Interviewer: How does a binder grip a site that mixes charged and hydrophobic side chains on strands with a loop offering mostly backbone?

Designer: That is the problem on this thioesterase domain-containing protein from Oxalobacteraceae. Covering nonpolar surface pays, but buried polar groups need partners to replace their water. All structures and binding outcomes here are computed, with no measurement to confirm them.

Interviewer: The target sequence is: MEKIKQQYEVGGREGSAPHFKALLGFERLESPEGSAIVELKLRQEHCNFKGTVHGGVVMTLIDVAGYWAGVKKDVSEHIASTVSMNCSFLRGTGLAQTTSLRAEAQITKRGRSMYFSTIKVYACPGGEMLASGQGVFSVAQPR

The starting nanobody is: QVQLVESGGGLVQPGRSLRLSCAASGYTIPGAYMAWYRQAPGKQRELVASIFSLNSTYYADSVKGRFTISRDNGKNTVYLQMNSLKPEDTAVYYCNVDNKDYWGQGTQVTVSS

This is the structural model for those sequences.
């Protein structure tokens, strides 16, 4: 019923860092295995003093979507950490033309102890690509 | 060279349905951002619906719940299923790929009693 509200028990999603997710207000949408889709409804707090979405918000979406691509939605046993990420900022946006941001991530390679994701961030509406990036994530092995 | 060919428009009564198609050539649709726009006489072209690289969708408020965008990667084609059509849906409909400045002739949709 409340899939979005009841998302994660552990793994930096629910048990370790619910405050940051709640602070920014991003949420995970349904997506194919090995991928993640993250939506952020824009607010003034996401923007700098000129009304442009802060690059840190865009980078957060790259990090979170990249991380979630390797973590099944609604599964709490998987714990991963960001090892590295990069971001190419292609275009800025603001509340005058954009209602939400959408990040789409896919795993490009999965190993035993880490996985690699590629991420694209889009403005909605309009679908302009705002940024692209890559991330490397380490996976804690179950004990 | 990119070509976008829209089809499936026509004259229909209010409450009926139409299915639009957009066939692309010279451009690979899998993984692309695809969108449907419409333009009524004397108005600016407006976004109707879009589909992102992982098939998540976006809809303008005026069409939510009535229109559905989808694609068939095997046919290099994007679709717009339009249900419960209203006179205000009357327009020429165009598809677009990756926000490129490539436009076809469009397909006319007329909803009239």
């Amino acid at each position: 019923m409340e899939k979005i509200k009841q998302q994660y028990e552990v793994g930096g999603r629910e048990g370790s860092a619910p405050h940051f997710k709640a602070l920014l207000g991003f949420e995970r949408l349904e997506s194919p295995e090995g991928s993640a889709i993250v939506e952020l409804k824009l607010r003034q707090e996401h923007c700098n003093f000129k009304g442009t979405v802060h690059g840190g918000v865009v980078m957060t979406l790259i990090d979170v979507a990249g991380y979630w691509a390797g973590v099944k939605k609604d599964v709490s046993e998987h714990i991963a950490s960001t090892v590295s990420m990069n971001c190419s900022f292609l275009r800025g946006t603001g509340l005058a033309q954009t209602t939400s941001l959408r990040a789409e991530a896919q795993i490009t390679k999965r190993g035993r102890s880490m996985y690699f994701s590629t991420i694209k961030v889009y403005a909605c509406p309009g679908g302009e690509m705002l940024a692209s990036g890559q991330g490397v994530f380490s996976v804690a092995q179950p004990r | 060279q990119v070509q976008l060919v829209e089809s499936g428009g026509g004259l229909v009564q209010p409450g009926r349905s139409l299915r639009l198609s957009c066939a692309a050539s010279g451009y690979t649709i899998p993984g692309a951002y695809m969108a449907w726009y419409r333009q009524a006489p004397g108005k600016q072209r407006e976004l109707v619906a879009s589909i992102f690289s992982l098939n998540s969708t976006y809809y303008a408020d005026s069409v939510k719940g009535r229109f559905t965008i989808s694609r068939d990667n095997g046919k290099n084609t994007v679709y717009l299923q339009m249900n419960s059509l209203k006179p205000e849906d009357t327009a020429v409909y165009y598809c677009n790929v990756d926000n490129k400045d490539y436009w076809g002739q469009g397909t006319q949709v007329t909803v009239s009693s």

Numbering runs sequentially along each chain, not by an antibody scheme, and each round is compared with the parent sequence, the best so far. Is binding diminished in the Y33W/S53P variant?

Designer: No, it is predicted to be enhanced. In CDR1, W33 still rests on target G126 and G127 but loses tyrosine's hydrogen bonds to their backbone. In CDR2, P53 trades serine's hydrogen bonds with target E104 for contact with target Y122. Proline may also stiffen the loop, but neither change can be credited alone. Both enter the parent sequence.

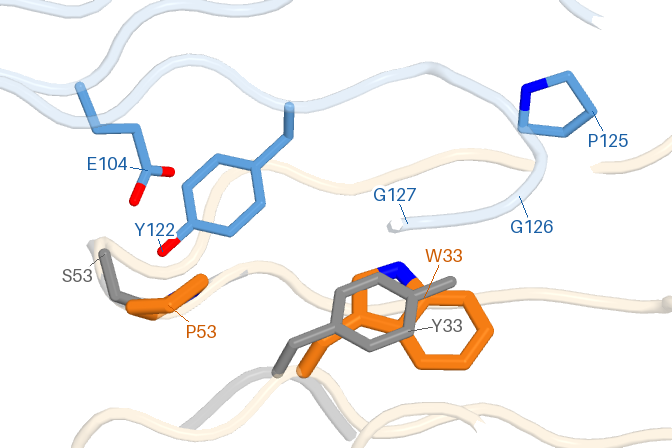
Y33W/S53P beside target E104, Y122, G126 and G127, with old side chains gray, new ones orange and target residues blue. In every panel, a dashed line is a polar contact in that particular model; the text goes by what most predictions agree on, which may be fewer bonds.

Interviewer: Is F52Y bad news for binding?

Designer: No, good news: predicted binding rises, and the change is kept. This CDR2 ring still lies against target R102, Y122 and C124, and now reaches G127 and hydrogen-bonds to the A123 backbone. The added hydroxyl finding a partner probably explains the gain. Nearby, binder P53 gains contact with target E104, while binder S56 loses its packing against R102.

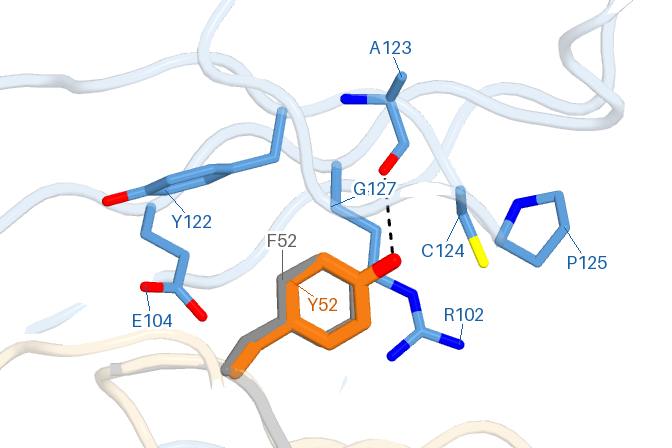
F52Y with target R102, Y122, A123, C124 and G127.

Interviewer: What does S56N/Y58H do to the strength of the complex?

Designer: It weakens it greatly in the prediction, so the parent sequence stays. In CDR2, N56 keeps serine's hydrogen bond to target R102 and adds packing against I37 and R102. H58 covers target C124 and P125 as tyrosine does. These contacts don't explain the loss.

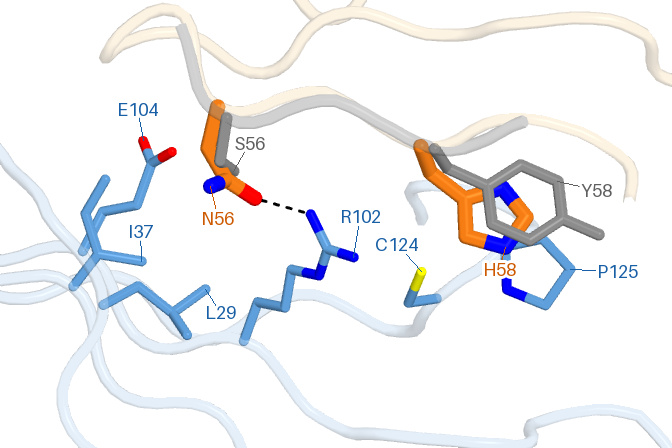
S56N/Y58H with target I37, R102, C124 and P125.

Interviewer: Is binding diminished with S56E?

Designer: Yes, predicted binding is greatly diminished. Glutamate might look like a natural partner for target R102, to which serine hydrogen-bonds, yet the variant cannot be placed reliably. It may be too long, or repelled by nearby target E104.

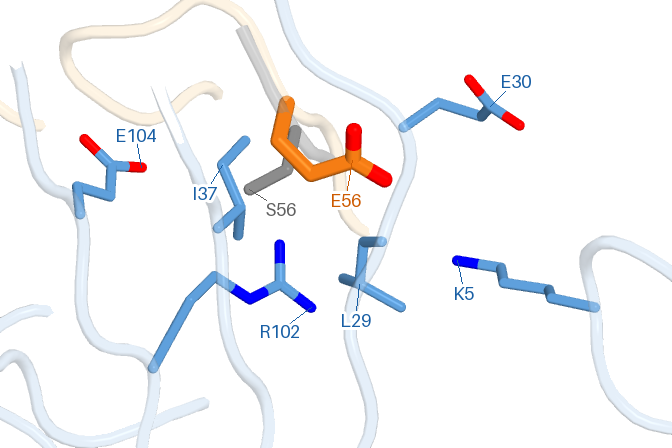
S56E with target E30, I37, R102 and E104.

Interviewer: Is T57Y bad news?

Designer: Yes, modelled binding suffers. This CDR2 residue hydrogen-bonds to target R102 through its own backbone, and tyrosine preserves that. Binder S56 even regains packing against R102, so the contacts leave the decline unexplained.

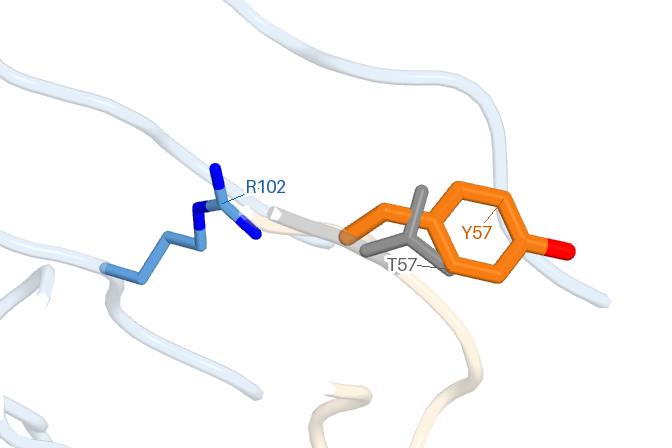
T57Y beside target R102.

Interviewer: What does L54I/T57V do to the complex?

Designer: It is predicted to weaken it sharply, and no dependable arrangement emerges. In the parent sequence, L54 of CDR2 nestles against target I37, E104 and Q106, with its backbone bonded to E104, while the T57 backbone bonds to R102. Isoleucine branches closer to the backbone and valine lacks threonine's hydroxyl. Either could disturb the loop.

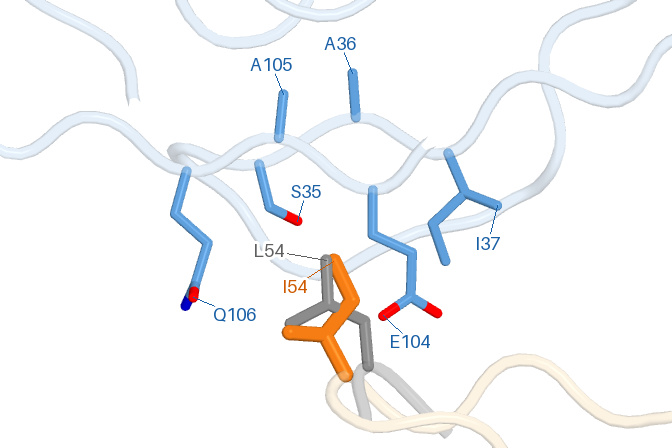
L54I with target I37, E104 and Q106.

Interviewer: Does S50W/L54N diminish binding?

Designer: Yes, severely in the prediction, with the binder's placement left uncertain. S50 in CDR2 only grazes target P125, and there may be no room for tryptophan. Asparagine puts a polar amide where leucine meets target I37. The two effects can't be separated.

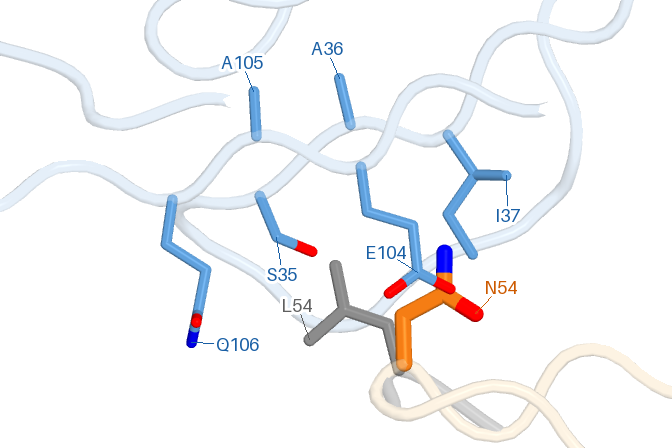
L54N, laid onto the earlier design's pose, with target I37, E104 and Q106.

Interviewer: Frankly, is L54A/Y58W bad news for binding?

Designer: Yes, computed binding suffers badly. A54 keeps the backbone bond to target E104 and still touches I37 and E104, but no longer reaches Q106. W58 meets target C124 and P125, like tyrosine. Lost leucine packing is a plausible cause, though this pair doesn't isolate it.

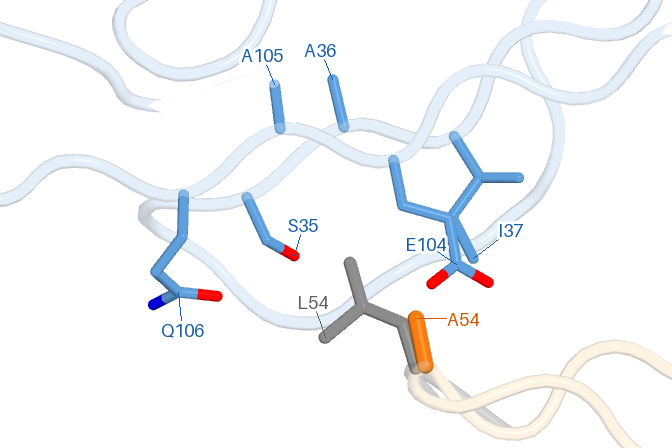
L54A with target I37, E104 and Q106.

Interviewer: How does S50V affect the strength of the complex?

Designer: It weakens the modelled complex greatly. Valine might be expected to improve on serine's glancing contact with target P125, but no trustworthy binding geometry results. That suggests the position needs something small or polar.

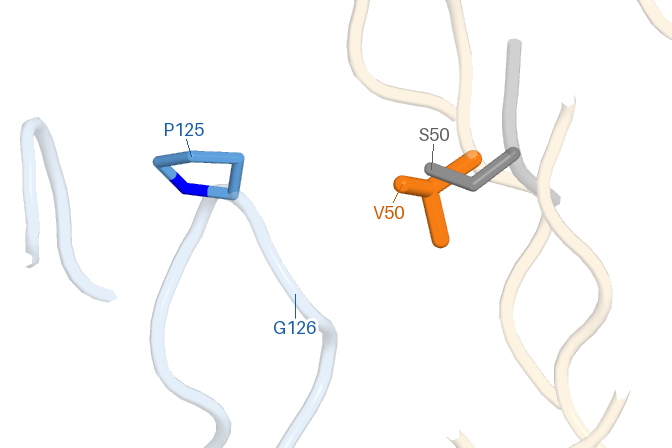
S50V beside target P125 and G126.

Interviewer: Is binding diminished in the S56H variant?

Designer: Yes, it is predicted to fall steeply, and the new contacts can't be assigned with confidence. A ring may not fit where serine bonds to target R102. Since glutamate also fails here, size is a simpler explanation than charge.

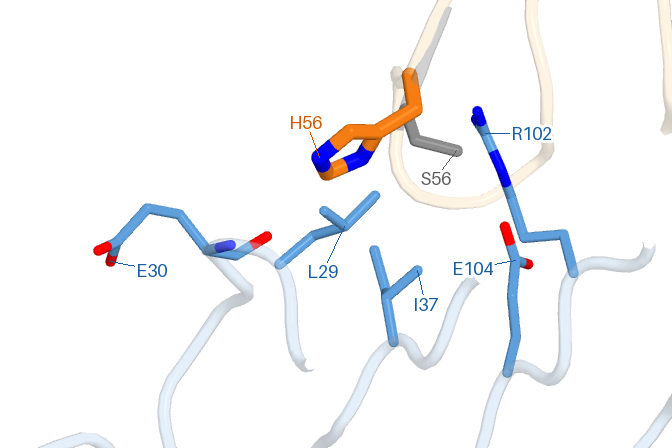
S56H with target I37, R102 and E104.

Interviewer: Does P53N spell trouble for binding?

Designer: Yes, predicted binding suffers heavily. Proline sits against target E104 and Y122, whereas the asparagine variant has no well-defined placement. The ring probably supplies both a compact packing surface and a restraint on the shape of CDR2.

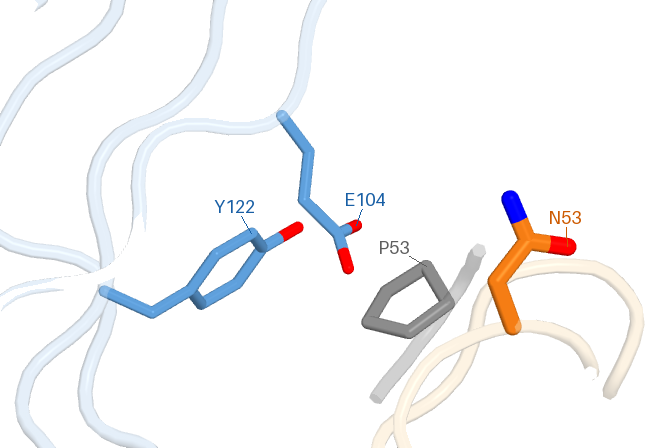
P53N, laid onto the earlier design's pose, with target E104 and Y122.

Interviewer: What does T57Y/N99Y do to the complex?

Designer: It makes it much weaker in the prediction. Y57 retains the backbone bond to target R102. In CDR3, Y99 replaces asparagine's hydrogen bond to the target G126 backbone with packing against G126 and E128. T57Y alone costs less, which suggests that N99Y adds harm, perhaps through that lost bond.

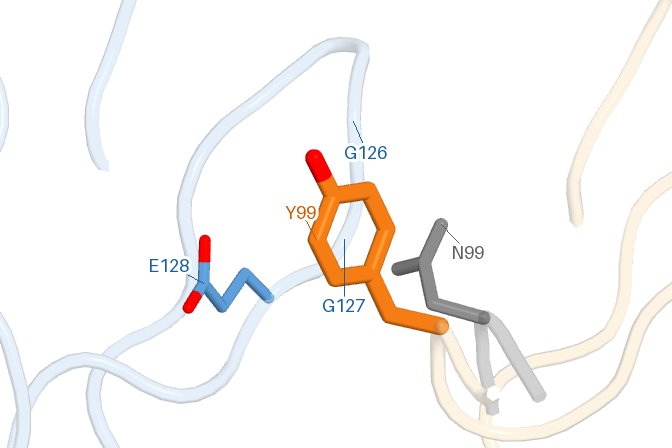
N99Y with target G126, G127 and E128.

Interviewer: Is binding reduced with W33S/S56Y?

Designer: Yes, computed binding is greatly reduced, and the variant finds no convincing fit. W33S removes the ring covering target G126 and G127, while S56Y puts a bulky one where serine bonds to target R102. Either or both could be responsible.

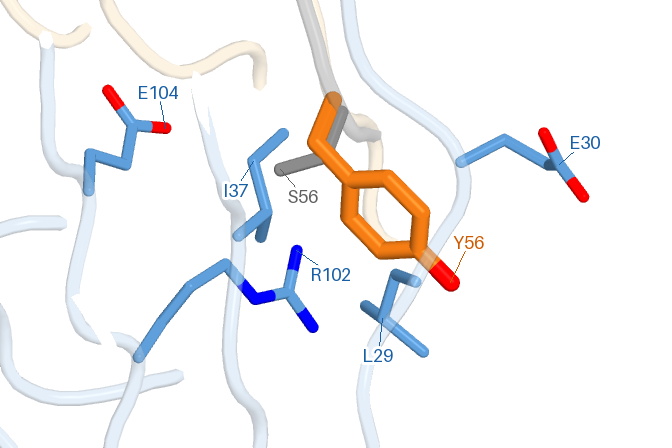
S56Y with target I37, R102 and E104.

Interviewer: Is Y52H/L54I bad news for binding?

Designer: Yes, predicted binding drops a long way, with no reliable geometry to inspect. Histidine is probably too short to reproduce tyrosine's bond to the target A123 backbone, and isoleucine reshapes the side chain facing target I37, E104 and Q106. Both variants with L54I fare poorly, but each carries another change.

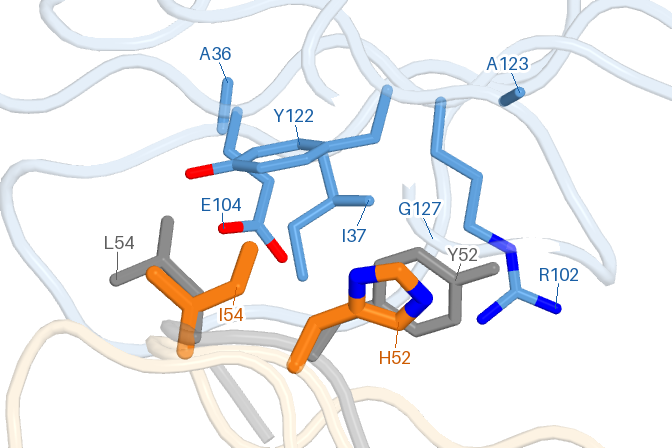
Y52H/L54I, laid onto the earlier design's pose, with target I37, E104, Y122 and A123.

Interviewer: What does W33Y/Y58W do to the strength of the complex?

Designer: It strengthens the predicted complex, and this becomes the parent sequence. Y33 still covers target G126 and G127 and recovers a hydrogen bond to the G126 backbone. W58 offers a broader ring to the same target residues, C124 and P125. Binder Y52 gains a bond to the target G127 backbone, while framework L47 loses contact with target P125. Better pairing with the loop's backbone may help, though neither change is isolated. Tryptophan being acceptable here also points toward L54A as the trouble in L54A/Y58W.

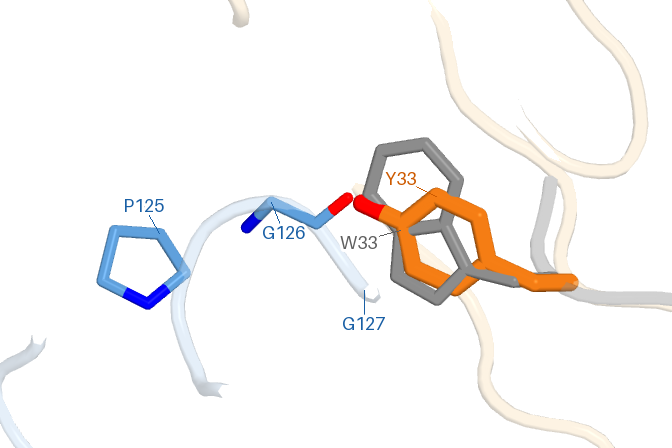
W33Y with target P125, G126 and G127.

Interviewer: Is binding diminished in the S56Y/T57W variant?

Designer: Yes, greatly in the prediction, and the binder has no credible placement. Large aromatics replace the residues that hydrogen-bond to target R102. Crowding would fit the earlier losses on enlarging either position.

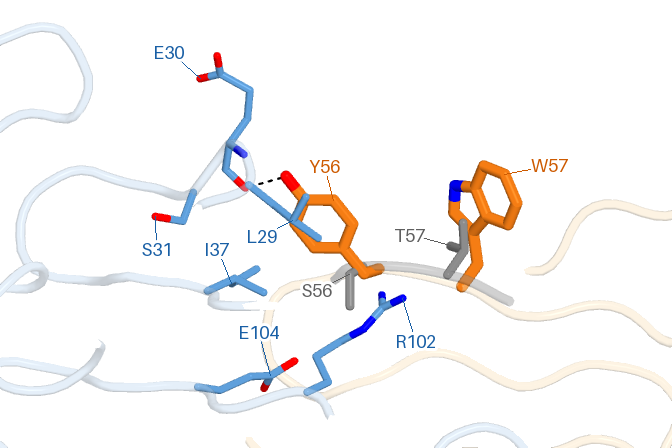
S56Y/T57W with target I37, R102 and E104.

Interviewer: Which design comes out best overall?

Designer: The one from the W33Y/Y58W round. Position 33 is back to its original tyrosine, so the net changes are F52Y/S53P/Y58W. It is predicted to bind far better than the start, with a confidently modelled interface.

Its sequence is: QVQLVESGGGLVQPGRSLRLSCAASGYTIPGAYMAWYRQAPGKQRELVASIYPLNSTWYADSVKGRFTISRDNGKNTVYLQMNSLKPEDTAVYYCNVDNKDYWGQGTQVTVSS

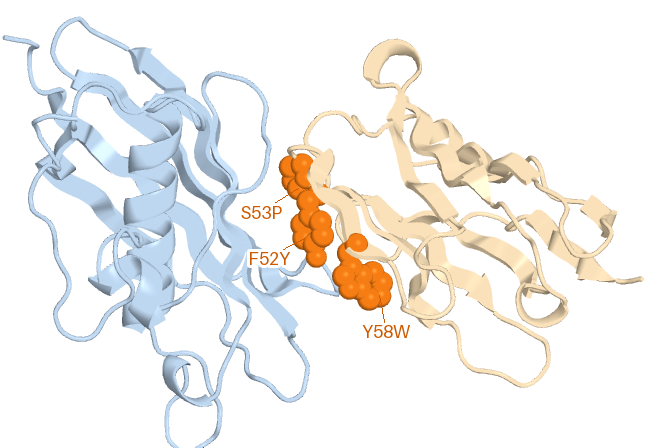
The whole final complex, with the target pale blue, the binder pale orange and the F52Y/S53P/Y58W side chains as orange spheres.

Interviewer: So what does this target want from a binder?

Designer: The predictions favor an interface carried mainly by CDR2. Around the target's loop, they favor aromatic rings together with hydrogen bonds to backbone. Binder Y52 lies against Y122 and C124 while bonding to A123 and G127, binder Y33 and N99 bond to G126, and binder W58 covers C124 and P125. Of the retained changes, only F52Y shows a gain on its own.

Along the strands, they favor a close fit: a rigid proline at binder position 53 against target E104 and Y122, leucine at 54 across I37, E104 and Q106, and a small serine at 56 and threonine at 57 beside R102. They argue against enlarging binder positions 50, 56 or 57, even to offer an opposite charge at 56, and against replacing P53. Less directly, since the evidence comes from paired changes, they also disfavor replacing L54 or trading the hydrogen bond of N99 for bulk.